# Shaping a nanobody against a Pseudomonas DUF7673 protein

The target, a DUF7673 domain-containing protein from Pseudomonas, possibly a single domain of it: MAKGVKPAPLREIDIDDDVLSCLNQLVAAAISGTQSAEPVAAFLMAWHDAERHGGFDFSELPRMQPAARQAAVKLFGWLSENPVTPGDLGLDIIFQAIGTRWAY

The starting nanobody: EVQLVESGGGLVQPGGSLRLSCAASGFTFSRYNMAWFRQAPGKEREFVAESNVLRISVYGASVVGRFTMSRDDSKNTVYLQMNSLRAEDTAVYYCAAQKIYRGSSGYQYWGQGTLVTVSS

A model of the two together, with the target as the first chain:
């Protein structure tokens, strides 16, 4: 029997500076439009709205620059302990812009 | 207590420039998304610019290329540099701040606004 989800109480999200730096690197790459940023955009969009943009194909990792791969791994690890969305971080506007830029 | 106070509004000719300031108090500035919105008479409030926690600025389509937002965490202040002003930019400009909560939405804190009038 599935249990009802109790609404989480509102609380401030505390994000580490190194995770913010990783997220900055990934988002900056995705908005730059360079060819190596396509898999970075896919990674971010899967986090943002996989239903609309699809999931992230792990075979795409070699197409990322090494620093971008390391940033993605750190962000993913942080998310494993901090289950939040880009919207929870107040980033809907810029993630919508990424989605529009990389449509499909 | 979070407080936001805008300044720098005024009357300016088309093609002119203005710089708006928003002084923030009562919070750790670096942990908030900060934004500018505007509202012209009889219109809905319009997103102008955001400086998010990543320090990446995002602009509304009607102002991109003309407006620049910046923030100075050491002074708890955000700025909006408005260039190449047009009559359509006439509005009350609001500073807003968003505290990041799990499961929350939108900007929670708002200034009283500063009027910008662009007319010849």
């Amino acid at each position: 029997m599935a249990k009802g989800v109790k609404p989480a109480p509102l609380r401030e999200i505390d994000i580490d500076d190194d995770v913010l730096s990783c997220l900055n690197q990934l988002v900056a790459a995705a908005i730059s439009g360079t060819q190596s940023a396509e898999p970075v955009a896919a990674f971010l969009m899967a986090w943002h709205d996989a239903e609309r943009h699809g999931g992230f194909d792990f075979s795409e990792l070699p197409r990322m620059q090494p620093a971008a791969r390391q940033a993605a791994v750190k962000l993913f690890g942080w998310l494993s302990e901090n289950p939040v969305t880009p919207g929870d971080l107040g980033l809907d506007i810029i993630f919508q812009a990424i989605g529009t830029r990389w449509a499909y | 207590e979070v407080q936001l106070v805008e300044s720098g509004g005024g009357l300016v000719q088309p093609g002119g420039s203005l710089r708006l300031s928003c002084a923030a108090s009562g919070f750790t500035f670096s942990r908030y998304n900060m934004a500018w919105f505007r509202q012209a008479p009889g219109k809905e409030r319009e997103f102008v610019a955001e400086s998010n926690v990543l320090r990446i600025s995002v602009y509304g389509a009607s102002v991109v290329g003309r407006f620049t937002m910046s923030r100075d965490d050491s002074k708890n202040t955000v700025y909006l540099q408005m260039n190449s002003l047009r009559a359509e930019d006439t509005a009350v400009y609001y500073c807003a701040a968003q505290k990041i909560y799990r499961g929350s939405s939108g900007y929670q804190y708002w200034g009283q606004g500063t009027l910008v009038t662009v007319s010849s």

The site combined a largely nonpolar helical surface, including target L23, V27, L89, L91, I93 and I94, with loops around target residues 10–15 and 82–84. Every structure and binding outcome here was predicted, with no affinity experiments behind them.

Numbering is sequential along each chain, not by an antibody scheme. Mutated residues belong to the binder, and the partners they touch belong to the target. Each step modified the parent, the best design up to that point.

## Step 1: V58I + Q98M

V58, in CDR2, rested on target I93 and I94, while Q98, in CDR3, grazed G90. The variant came out ahead in the prediction and became the parent. I58 touched only I93, but M98 settled against G90. Methionine may suit that nonpolar spot better than an amide, though neither mutation was tested alone.

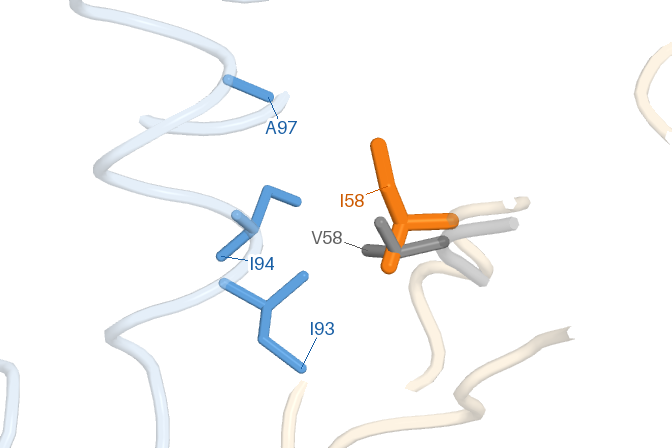
V58I beside target I93, I94 and A97, with the old side chain gray, the new one orange and target residues blue. Only one of the repeated predictions is pictured each time, with dashes for its possible hydrogen bonds; a bond that most other predictions lack is treated as absent in the text.

## Step 2: K99H + I100F

In CDR3, K99 formed a salt bridge with target E12, and I100 lay against I13 and L89. This pair was inferior by the score. H99 found no steady partner, F100 traded I13 for I15, and binder R102 lost its backbone hydrogen bond to R11. The bulky ring may have shifted CDR3 along the target loop.

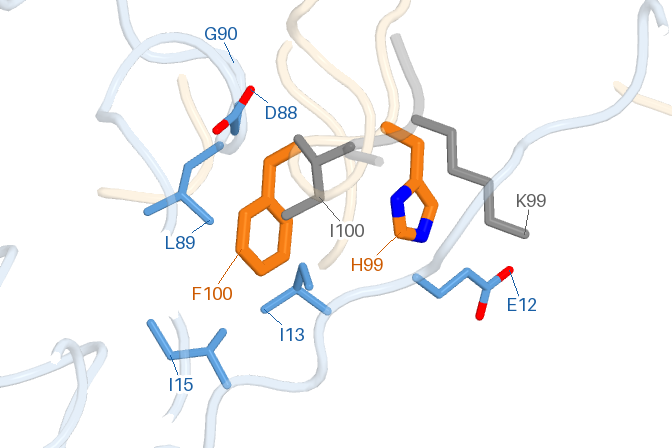
I100F and K99H with target E12, I13, I15 and L89.

## Step 3: E50H + I100V

E50, in CDR2, leaned on target I93, and I100 on I13 and L89. By the model, the result was far less likely to bind. It could not be placed reliably, leaving no contacts to show which mutation mattered.

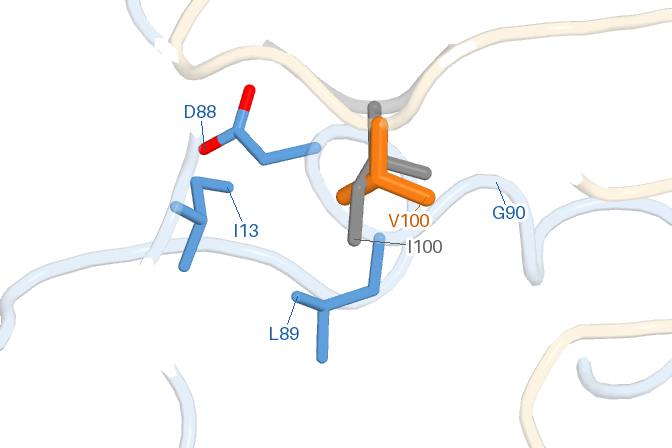
I100V near target I13, D88, L89 and G90.

## Step 4: R31Y + N52Y

Binder R31, in CDR1, hydrogen-bonded to the target's I15 backbone and paired with D17. N52, in CDR2, sat against L91. The double tyrosine fell far behind in the prediction, with no dependable binding geometry. Losing the charge pair or crowding L91 could each have contributed.

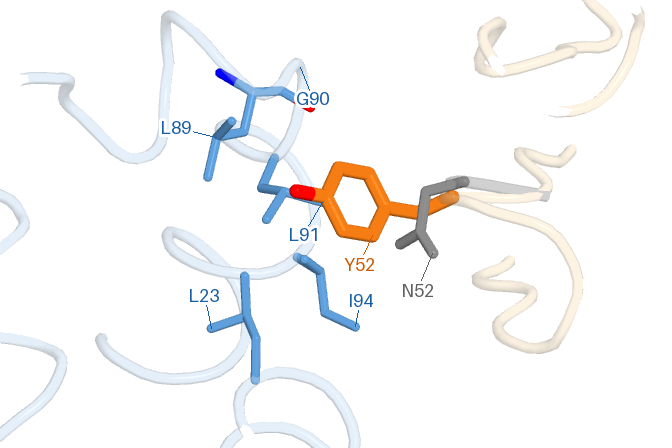
N52Y overlaid on the parent's pose, near target L23, G90 and L91.

## Step 5: R31P + L54F + I100L + Y101R

R31 held target I15 and D17, while CDR2's L54 covered L23, N24, V27 and L91. I100 touched I13 and L89, and Y101 ran along L10, R11 and E12. The score rated this variant far inferior. Its placement was uncertain, and four simultaneous changes obscured the cause.

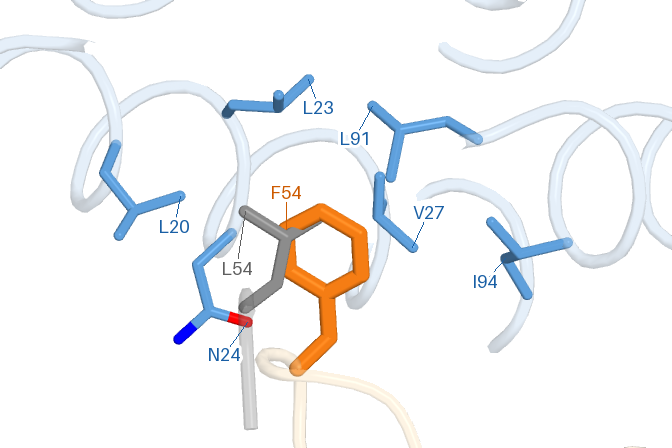
L54F among target L23, N24, V27 and L91.

## Step 6: I100E + R102F

I100 contacted target I13 and L89. R102 lay on I13 and V84, its backbone bonded to the similarly charged R11. The model judged the variant less likely to bind. F102 spread across R11, E12, I13 and V84, and E100 kept both neighbors, but binder K99 lost its salt bridge. A carboxylate between two nonpolar residues may have outweighed any benefit from the ring.

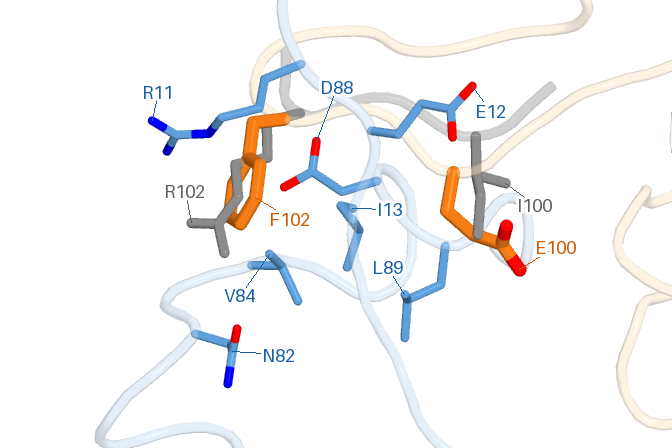
R102F and I100E with target R11, E12, I13, V84 and L89.

## Step 7: L54F + Y101R

L54 sat among target L23, N24, V27 and L91, and Y101 along L10 to E12. Together these mutations were superior by the score and were carried forward. F54 gave up a backbone hydrogen bond to N24 but reached I94. R101 formed salt bridges with E12 and D14, so both broader packing and complementary charge may have helped.

Step 5 had included this pair on the same parent, which points to R31P, I100L or both as the trouble there.

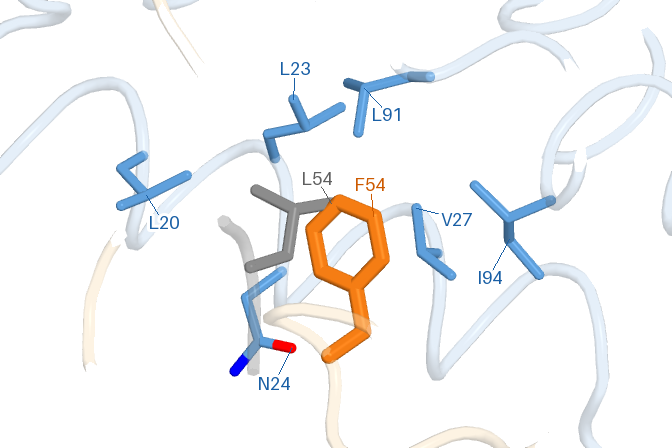
L54F beside target L23, V27, L91 and I94.

## Step 8: F54Y + I56F

F54 contacted target L23, N24, V27, L91 and I94, while its CDR2 neighbor I56 touched target I31 and I94. The prediction put this variant far behind and settled on no reliable pose. An added hydroxyl and a second ring may have been too much for this nonpolar surface.

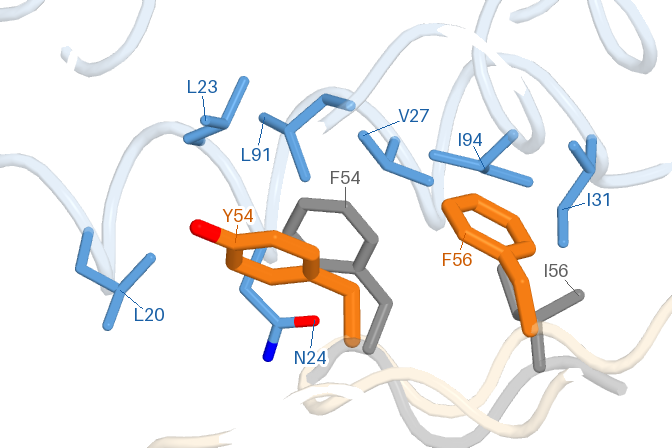
F54Y and I56F overlaid on the parent's pose, near target V27, I31, L91 and I94.

## Step 9: I100E + R102K

In this parent, I100 lay on target G90 and L91. R102 touched L10, I13 and V84, bonding backbone to backbone with I13. Binding became much less likely, by the model, and no trustworthy complex emerged. As in step 6, placing an acid in nonpolar surroundings was a plausible cost.

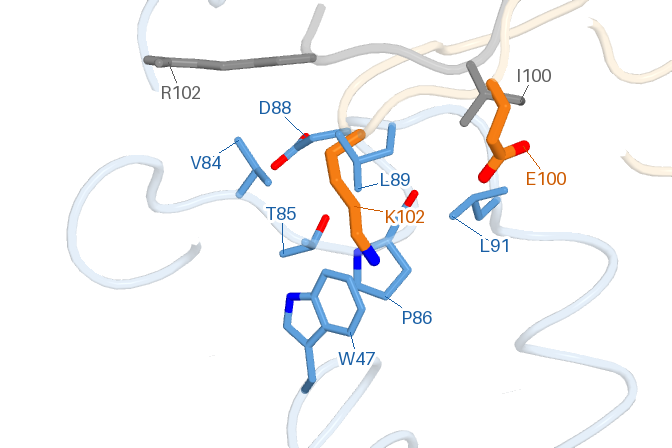
R102K and I100E overlaid on the parent's pose, near target V84, D88, L89 and L91.

## Step 10: R31G + F54K + I58T + I100E

R31 engaged target I15, D17 and L20, and F54 covered the helical patch around V27. I58 touched I93 and I94, and I100 touched G90 and L91. This combination was far inferior by the score and lacked a credible pose. Three hydrophobic contact residues had turned polar or charged, probably undermining the packing.

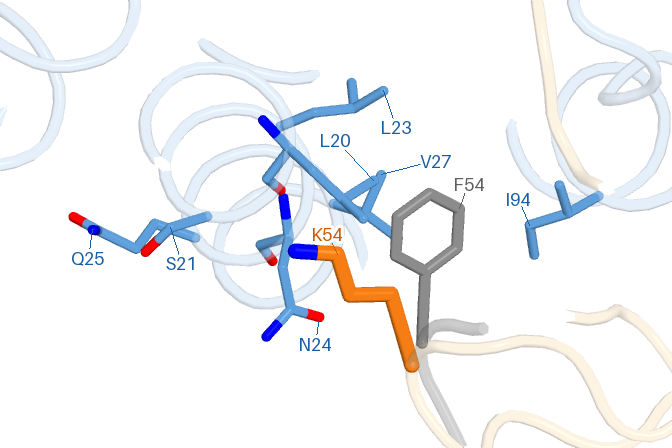
F54K overlaid on the parent's pose, near target L23, N24, V27 and I94.

## Step 11: F54I + K99G + I100V + R102Y

F54 occupied the helical patch, and K99 paired with target D14. I100 rested on G90 and L91, and R102 on L10, I13 and V84. The variant was more likely to bind, by the model, and became the parent.

I54 restored the backbone hydrogen bond to N24. V100 packed against I13 and L89, and Y102 covered R11, E12, I13 and V84. Their backbones bonded to I13 and R11, respectively. G99 only brushed D88, so a salt bridge at 99 was dispensable here. A closer fit between CDR3 and the target loop may explain the gain, but no single mutation can take credit.

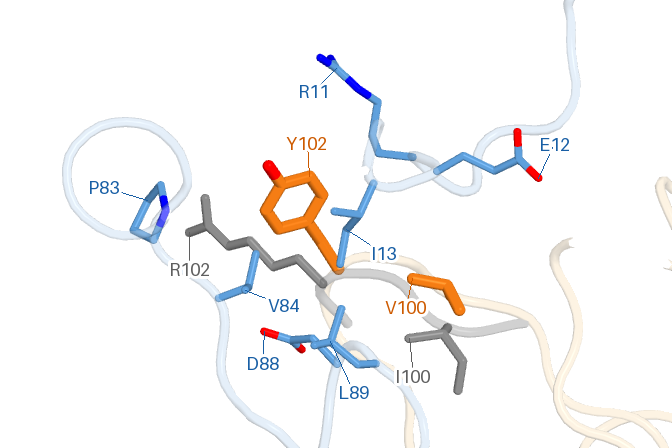
R102Y and I100V, with the earlier binder overlaid on the variant's pose, near target R11, I13, V84 and L89.

## Step 12: Y102N + S104D

Y102 spanned target R11, E12, I13 and V84, while S104, also in CDR3, touched D88. The variant landed far behind in the prediction. Both new residues made only glancing contact, and binder V100 lost its hold on I13. Removing the ring probably loosened the loop, and D104 may have been repelled by D88.

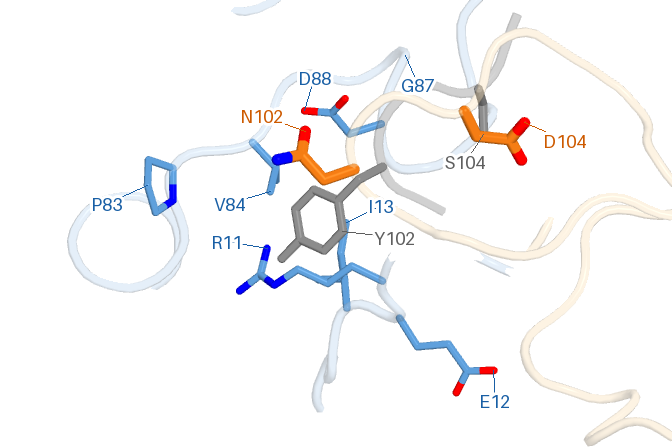
Y102N and S104D with target R11, I13, G87 and D88.

## Step 13: N52G + Y102L

N52 touched target L91, and Y102 covered R11 to I13 and V84. By the score, the result was greatly inferior. G52 had no lasting contact. L102 kept the backbone bond to R11 but packed only on I13 and D88, and binder residues 54, 101 and 103 lost backbone hydrogen bonds. Smaller side chains may have left both loops poorly supported.

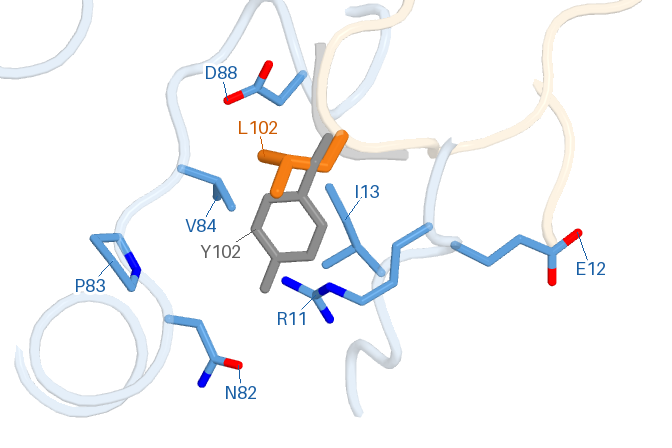
Y102L near target R11, I13, V84 and D88.

## Step 14: N33E + Y102R

N33, in CDR1, hydrogen-bonded to the target's L89 backbone and touched G90. Y102 lay across R11 to I13 and V84. The model found this pair far less likely to bind and could not position it with confidence. Glutamate lacks asparagine's hydrogen-bond donor, one possible cost alongside the missing ring.

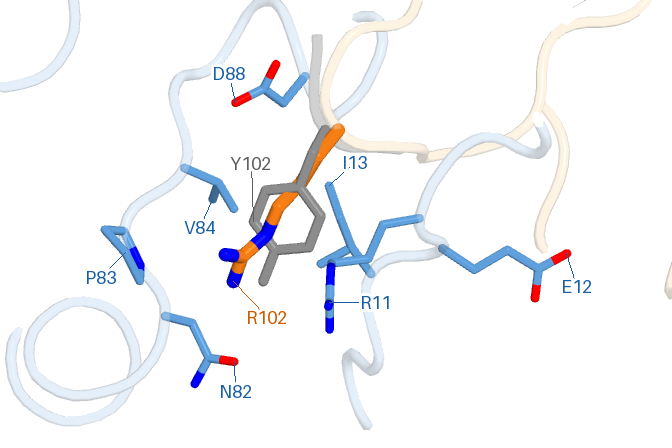
Y102R near target R11, E12, I13 and V84.

## Step 15: I54L + V100I + R101L + Y102R

I54 sat on the helical patch, V100 on target I13 and L89, R101 along L10 to E12, and Y102 across R11 to I13 and V84. This set came out behind in the prediction.

L54 and I100 reproduced their predecessors' contacts. L101 lost R11, while R102 lost E12 and V84 but bonded to the P83 backbone. Thinner coverage of the target loops was a plausible cause. Because Y102R was compatible with a defined pose here, N33E looked more suspect in step 14.

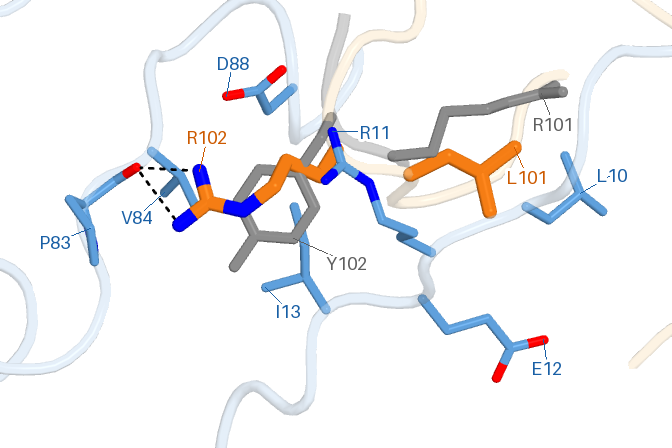
Y102R and R101L with target L10, R11, E12, P83 and V84.

## Step 16: N52K + S104P

N52 rested against target L91, and S104 against D88. The score ranked the variant as far inferior, and its binding geometry was unresolved. Lysine may have fitted poorly beside leucine, or proline may have distorted CDR3.

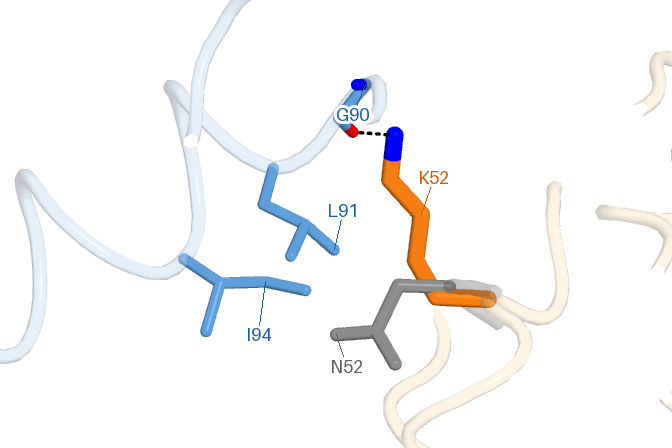
N52K beside target G90, L91 and I94.

## Step 17: Y32R + I54V

Y32, in CDR1, had no consistent partner, whereas I54 touched target L23, N24, V27 and L91. The pair finished well behind in the prediction, by a large margin. R32 gained a salt bridge with E12, but V54 no longer reached V27, and binder V100 lost its backbone bond to I13. The new charge pair apparently did not compensate for a looser fit.

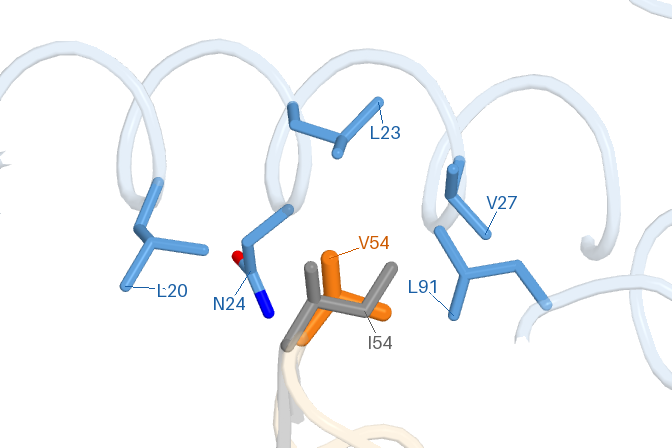
I54V among target L23, N24, V27 and L91.

## Step 18: E50H + Y102G

E50 only skimmed target G90 and I93, while Y102 covered R11 to I13 and V84. By the model, binding was far less likely, with no convincing placement. Glycine removed all side-chain packing at 102, a likely cost, although E50H had also featured in the steep drop at step 3.

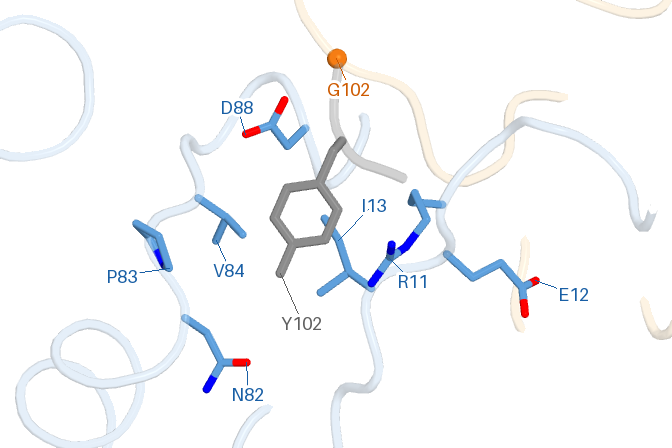
Y102G overlaid on the parent's pose, near target R11, E12, I13 and V84.

## Step 19: N33L + Y102N

N33 bonded to the target's L89 backbone and touched G90, and Y102 spanned R11 to I13 and V84. This variant proved far inferior by the score and had no reliable pose. Leucine's side chain cannot hydrogen-bond, which may have compounded the loss of the ring.

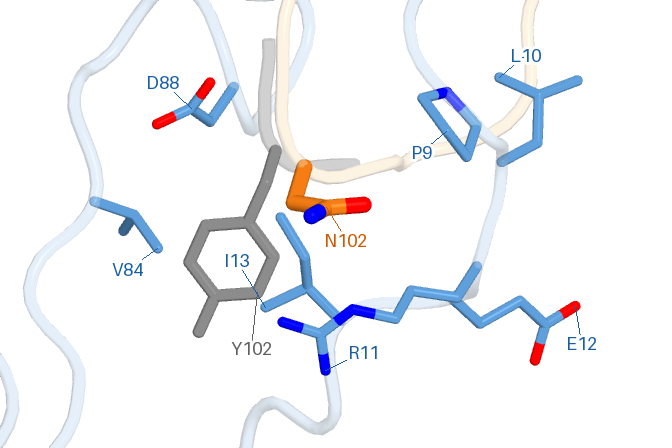
Y102N near target R11, E12, I13 and V84.

## What the target favors

The best design came from step 11: EVQLVESGGGLVQPGGSLRLSCAASGFTFSRYNMAWFRQAPGKEREFVAESNVIRISIYGASVVGRFTMSRDDSKNTVYLQMNSLRAEDTAVYYCAAMGVRYGSSGYQYWGQGTLVTVSS

It carried L54I + V58I + Q98M + K99G + I100V + Y101R + R102Y. It came out far ahead of the start in the prediction, with a confidently modelled interface.

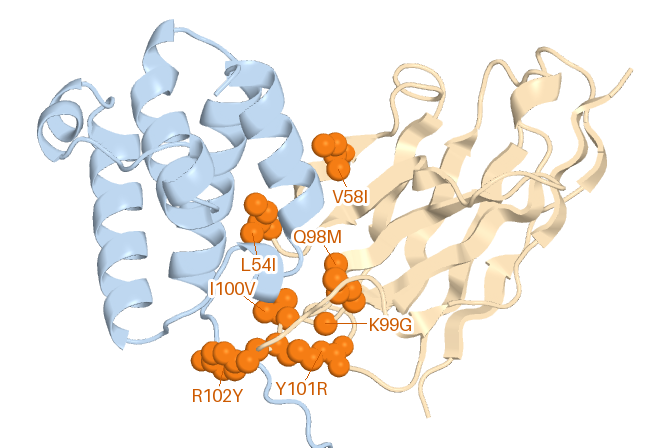
The final complex, with the target pale blue, the binder pale orange and side chains that differ from the start as orange spheres.

On the helical surface, the predictions favor hydrophobic binder residues. I54 covered target L23, V27 and L91, with I56 and I58 meeting I94, F47 on I93 and M98 on G90. Leucine, phenylalanine and isoleucine all served at 54, whereas variants with valine, tyrosine or lysine fared much worse.

Along the target loops, they favor backbone pairing supported by side-chain packing: a compact aliphatic residue at binder position 100, arginine at 101 near target E12, and tyrosine at 102 across R11 to I13 and V84. Every variant that replaced that tyrosine fell behind.

They also favor keeping binder R31, N33, E50, N52 and S104, and avoiding an acid at 100. Because mutations always came in groups, these preferences are inferred from combinations. Overall, a close fit appeared to matter more to predicted binding than extra salt bridges.